The binder covers a patch of helices and loops on a bacterial oxygen-insensitive NADPH nitroreductase, where hydrophobic side chains lie among polar and charged ones. All structures and outcomes described here come from computational prediction, and none has been measured.

The target sequence: MIRDLVEKSRSFRGYDPSYRLTEPDLLELVDCARLTPSAMNRQPLKYYLAWEQEETATIQALTKWAGALQQVTLPHAGHYPPAFIVICQDIQISASLNAFLKDVGIAAQTMLLAAAEKGLGGCMVGNFVPESIREALGLPETLVPQLIVAVGKPDETVVLTGMPEDGSTAYYRDENDVHYVPKRPLAELVIPHTVVQAGADSRG

The starting binder, a nanobody: QVQLVESGGGLVQVGGSLRLSCVVSGSNFSDSFVGWYRQAPGKRREMVADITDTGFTVYAGSVKGRFTISRDNAKKTSYLQMNNVKPEDTGVYYCRLFSDDDYWGQGTQVTVSS

Residues are numbered sequentially along each chain, not by an antibody scheme. At the outset, the binder's F33, F56 and V58 gather around target L62, while its F98 rests against target K64, N127, F128 and V129. Binder R96 forms a salt bridge with target E131, which the binder's framework residue M47 also touches. Each step mutates the working design, the best one so far, and is judged against it.

The first step, D50→L + D100→H, is predicted to improve binding. In CDR2, D50 hydrogen-bonds to target S132, whereas leucine packs against both S132 and V129, plausibly a better match for a partly nonpolar surface. Position 100 in CDR3 has no stable contact before or after, and binder F98 loses its contacts with target K64, N127 and F128. Neither mutation can take sole credit, and both enter the working design.

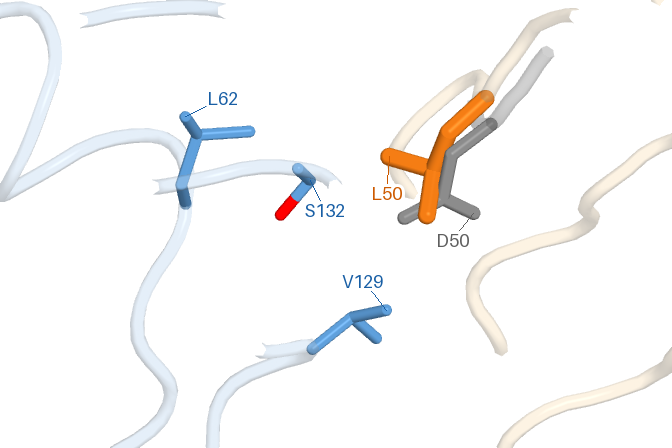
D50→L beside target L62, V129 and S132, with the old side chain gray, the new one orange and target residues blue. Here and below, any dashes link polar atoms that lie close in one sampled model; the description keeps to bonds found in a majority of the models.

D31→F + L50→F ranks worse and is not kept. Position 31 in CDR1 still hydrogen-bonds to target K64 through its backbone, so the ring adds no contact there. F50 extends its reach to target L62, but binder D53 loses a salt bridge to target K64, and binder V58 leaves target S132. Either mutation could be responsible.

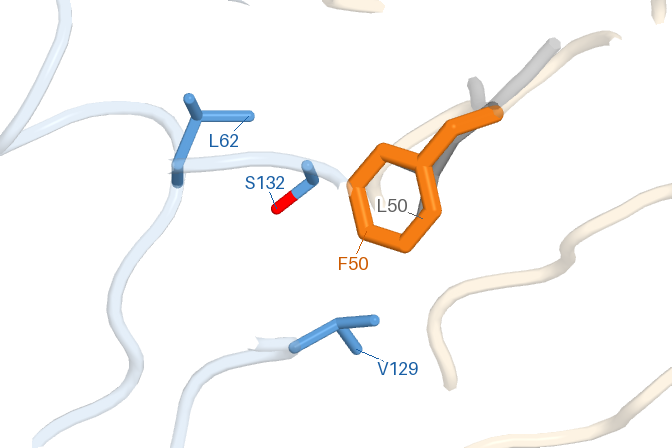
L50→F near target L62, V129 and S132.

On its own, D31→E is predicted to be harmless, ranking about the same. The bond to target K64 survives, as one might expect of a backbone contact, although the salt bridge from binder D53 again disappears. The working design keeps D31.

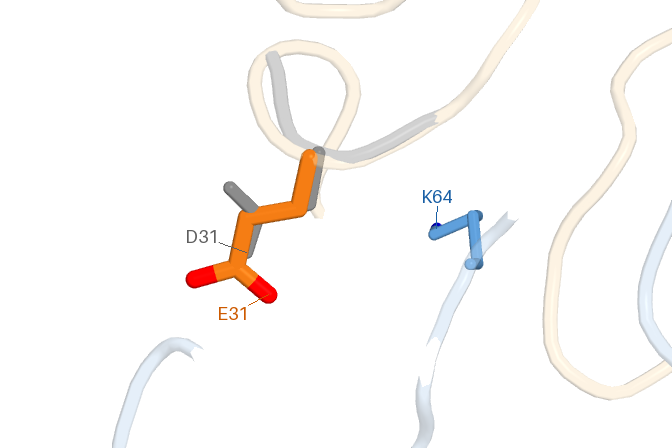
D31→E next to target K64.

F33→V is predicted to impair binding severely. The CDR1 phenylalanine lies against target L62 and K64, and with valine the binder can no longer be placed reliably. A short, branched side chain probably cannot span the surface that the ring covers.

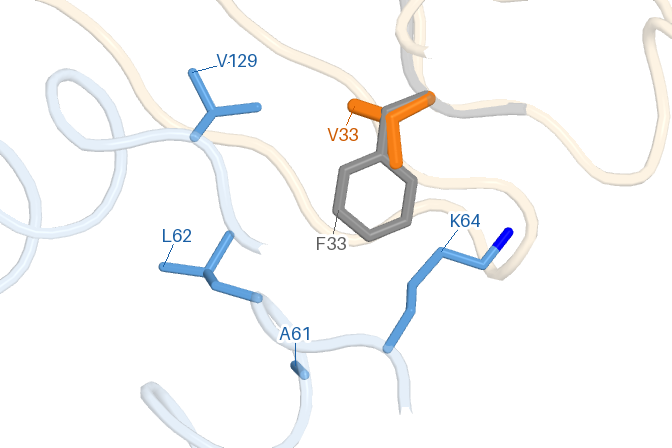
F33→V overlaid on the earlier pose, with target A61, L62, K64 and V129.

The CDR2 pair T52→E + V58→Y ranks far worse. Beforehand, T52 only grazes target A61 and L62, and V58 nestles among target L62, S132, E135 and A136. The variant has no trustworthy binding geometry. A charge beside nonpolar residues, or a bulky ring in a space suited to valine, could explain this.

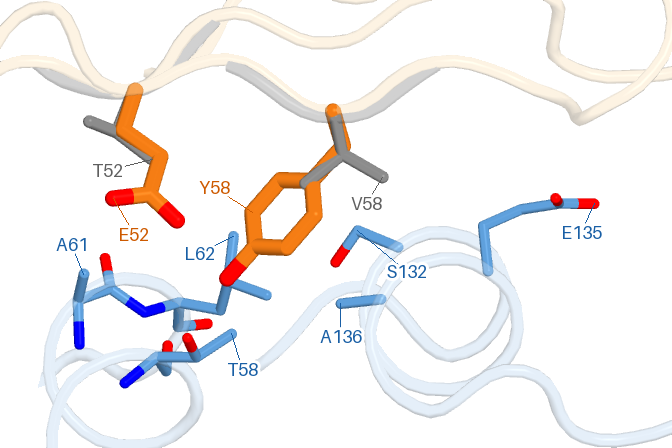
T52→E + V58→Y overlaid on the earlier pose, near target A61, L62, S132, E135 and A136.

With L50→F + F56→L, the binder is predicted to bind more tightly. F50 keeps target V129 and S132 and adds L62, while L56, also in CDR2, touches target T58, A61 and L62 as the ring did. Binder T52 now meets target L62, and binder F98 regains target N127 and F128, though binder V58 loses target S132. Both mutations are carried forward. L50→F also appeared in a pair that ranked worse, so its accompanying mutation evidently matters.

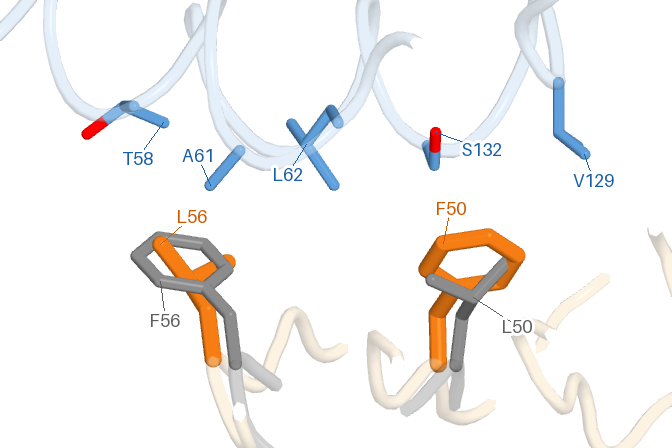
L50→F + F56→L with target T58, A61, L62, V129 and S132.

F33→D + H100→T is predicted to be very harmful. D33 forms a salt bridge with target K64 but gives up the ring's packing on that lysine and on L62. Binder D31 loses its backbone bond, and binder Y37 and M47 lose packing on target E131 and S132, respectively. Position 100 has no lasting contact either way, which suggests, without proving, that position 33 is the cause.

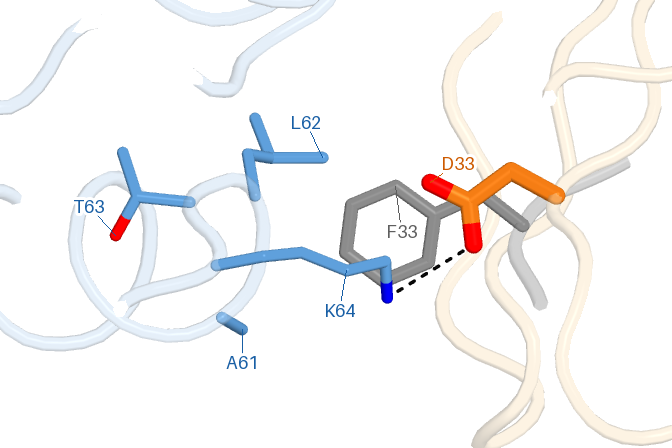
F33→D beside target A61, L62, T63 and K64.

F33→D + L56→N ranks much worse, and no dependable model of the complex emerges. Both original side chains cover target L62, with L56 also reaching target T58 and A61. Polar replacements would probably pay to shed water here and recover little hydrophobic contact.

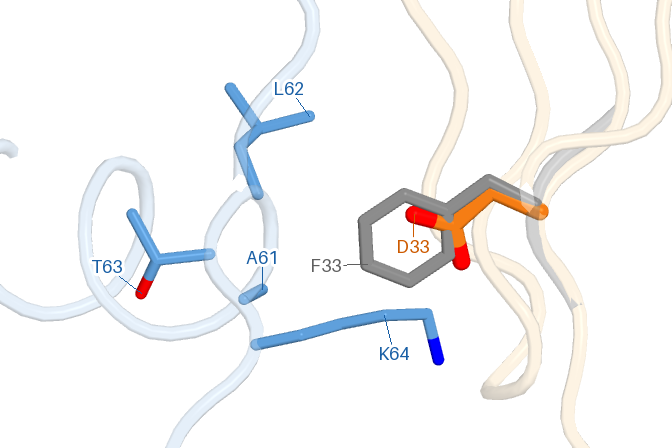
F33→D overlaid on the earlier pose, with target A61, L62, T63 and K64.

T57→I leaves predicted binding essentially unchanged. Although its CDR2 neighbours touch the target, position 57 does not do so consistently with either side chain. A backbone hydrogen bond appears between binder S99 and target N127 without evident benefit, and T57 stays.

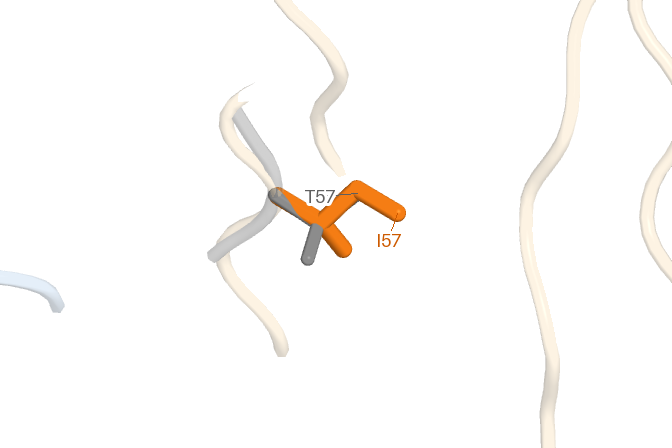
T57→I, with no target residue close enough to draw.

F50→H + V58→Y is predicted to bind far more weakly. In the working design, F50 covers target L62, V129 and S132, and V58 meets target L62, E135 and A136. The variant's position on the target is uncertain. Histidine may be too polar, tyrosine too large, or both.

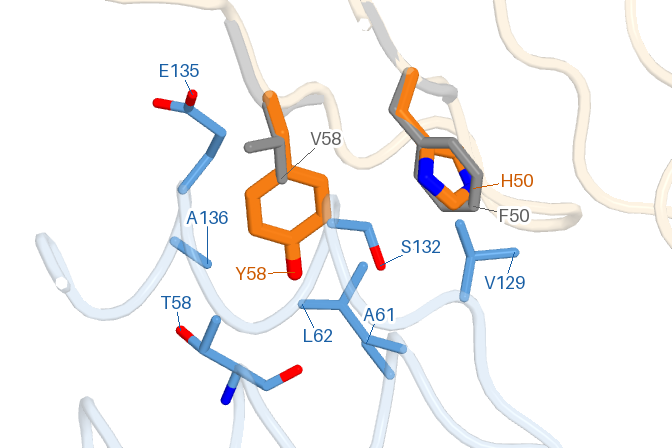
F50→H + V58→Y overlaid on the earlier pose, near target L62, V129, S132, E135 and A136.

The single mutation F33→W ranks far worse. Tryptophan retains target L62 and K64 and also reaches T63, F128 and V129. However, binder T52 separates from target L62, and binder L56 from target T58 and A61. The larger ring may lever CDR2 away, so a residue's new contacts must be weighed against what its neighbours lose.

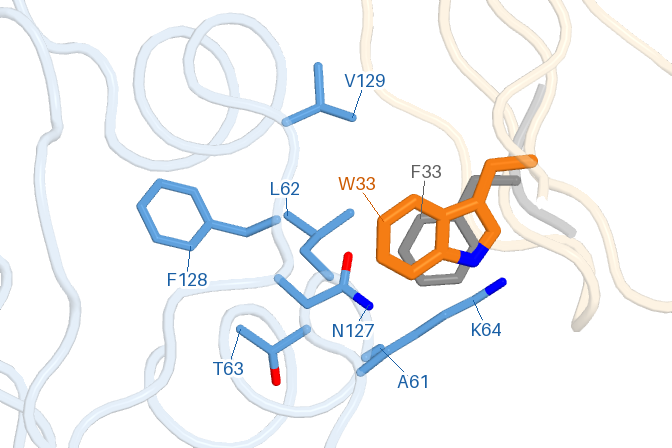
F33→W among target L62, T63, K64, F128 and V129.

F50→D, which restores the starting residue, is predicted to impair binding greatly. A hydrogen bond to target S132 replaces packing on L62, V129 and S132. Binder Y37 loses its hold on target E131, as does binder T52 on target L62. Gains elsewhere, including hydrogen bonds from binder S99 and H100 to target N127, do not compensate. Because this step isolates position 50, it supports a preference for hydrophobic packing there.

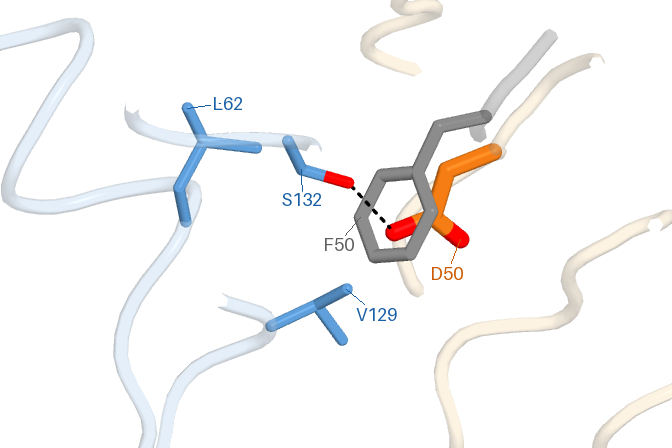
F50→D facing target L62, V129 and S132.

In CDR1, S32→D + F33→D is predicted to be strongly harmful. Position 32 has no persistent contact in either form, and D33 again trades packing for a salt bridge with target K64. The binder also loses the D31 backbone bond and packing by Y37 and T52. The charge pair seems a poor substitute for the ring.

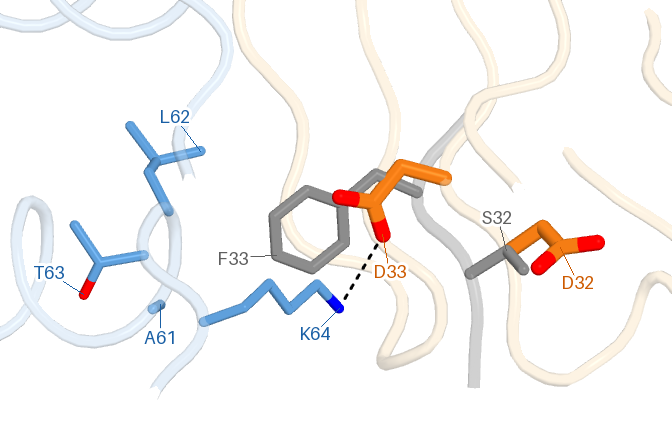
S32→D + F33→D near target A61, L62, T63 and K64.

F50→D + V58→F ranks much worse, leaving the binder without a reliable placement. Both original residues help enclose target L62. Aspartate at position 50 already ranked far worse alone, so the effect of F58 cannot be read from this step.

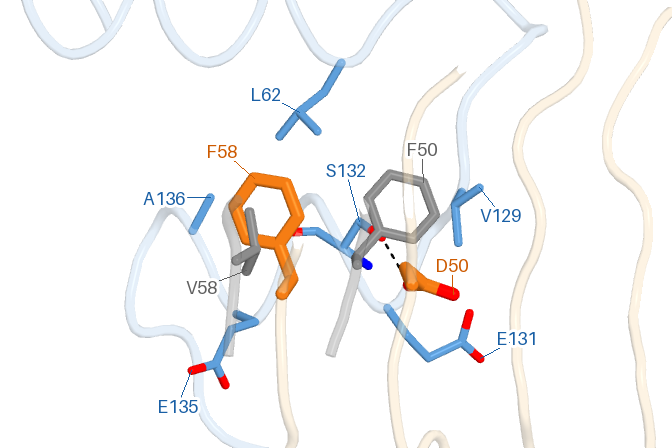
F50→D + V58→F overlaid on the earlier pose, near target L62, V129, S132, E135 and A136.

S32→Y is predicted to be helpful and joins the working design. Neither serine nor tyrosine steadily touches the target, and the gains appear in CDR3. Binder H100 packs against target K64, and both H100 and the backbone of binder S99 hydrogen-bond to target N127, while binder L56 loses target A61. Tyrosine may help position the neighbouring loop, but the contacts do not establish how.

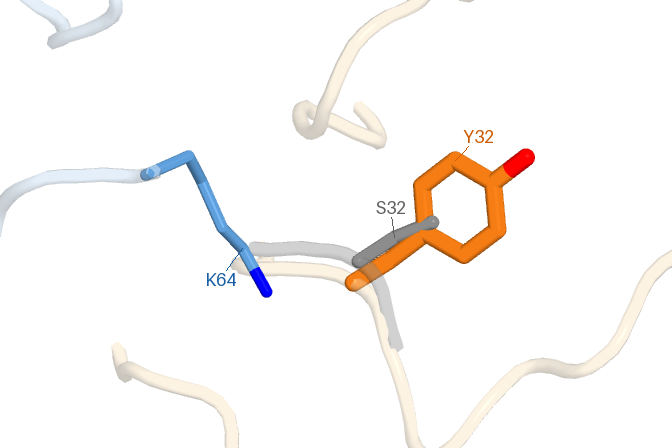
S32→Y shown with target K64.

Y59→G + S99→N is predicted to bind much more weakly and is set aside. Y59 in CDR2 only brushes target E135, and S99 in CDR3 bonds to target N127 through its backbone. The variant cannot be positioned with confidence, and these modest contacts do not readily explain why. Glycine might loosen CDR2, or asparagine might reshape CDR3.

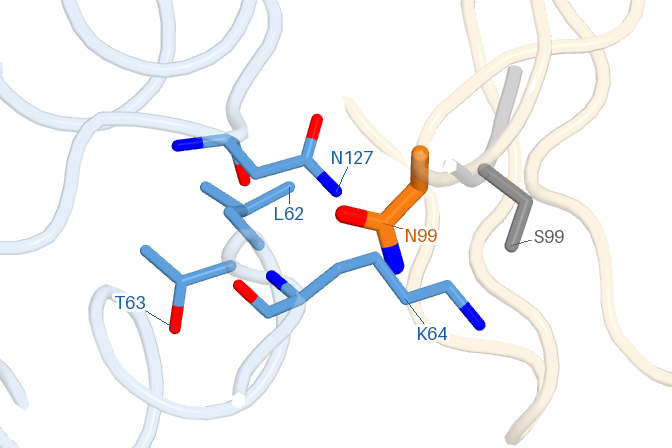
S99→N overlaid on the earlier pose, with target L62, T63, K64 and N127.

The best design overall carries S32→Y + D50→F + F56→L + D100→H. It ranks far better than the start, and its interface is predicted with confidence.

Its sequence: QVQLVESGGGLVQVGGSLRLSCVVSGSNFSDYFVGWYRQAPGKRREMVAFITDTGLTVYAGSVKGRFTISRDNAKKTSYLQMNNVKPEDTGVYYCRLFSHDDYWGQGTQVTVSS

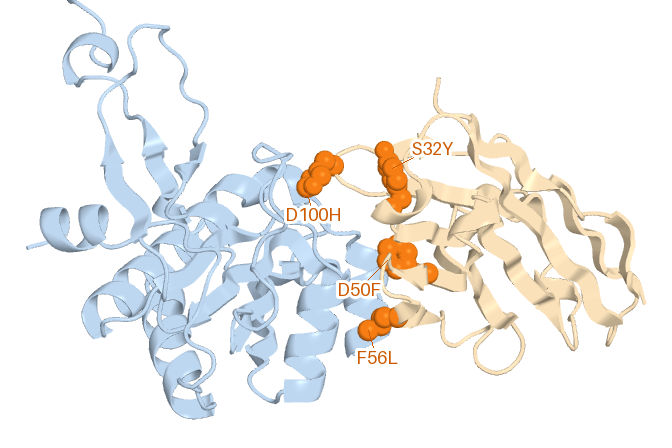
The whole final complex, with the target pale blue, the binder pale orange and side chains that differ from the start as orange spheres.

The predictions favor a binder that surrounds target L62 and V129 with hydrophobic side chains of fitting size. Binder positions 33 and 50 are best served by phenylalanine among the residues tried. L56 and V58 complete the cover over target L62, though neither position was varied alone, and binder F98 lies against target N127, F128 and V129.

Around this core, the favored design engages target K64 through its D31 backbone, an acidic D53 and packing by H100, and target N127 through hydrogen bonds from its S99 backbone and H100. Binder Y37, M47 and R96 meet target E131, and binder R44 pairs with target E141, although no step tests these residues. Tyrosine at binder position 32 appears to help indirectly.

The predictions argue against shrinking or enlarging the binder's ring at position 33, and against replacing the rings at 33 or 50 with aspartate, even when a salt bridge or hydrogen bond results. Aromatic residues at binder position 58 are also suspect, though they appear only alongside other mutations.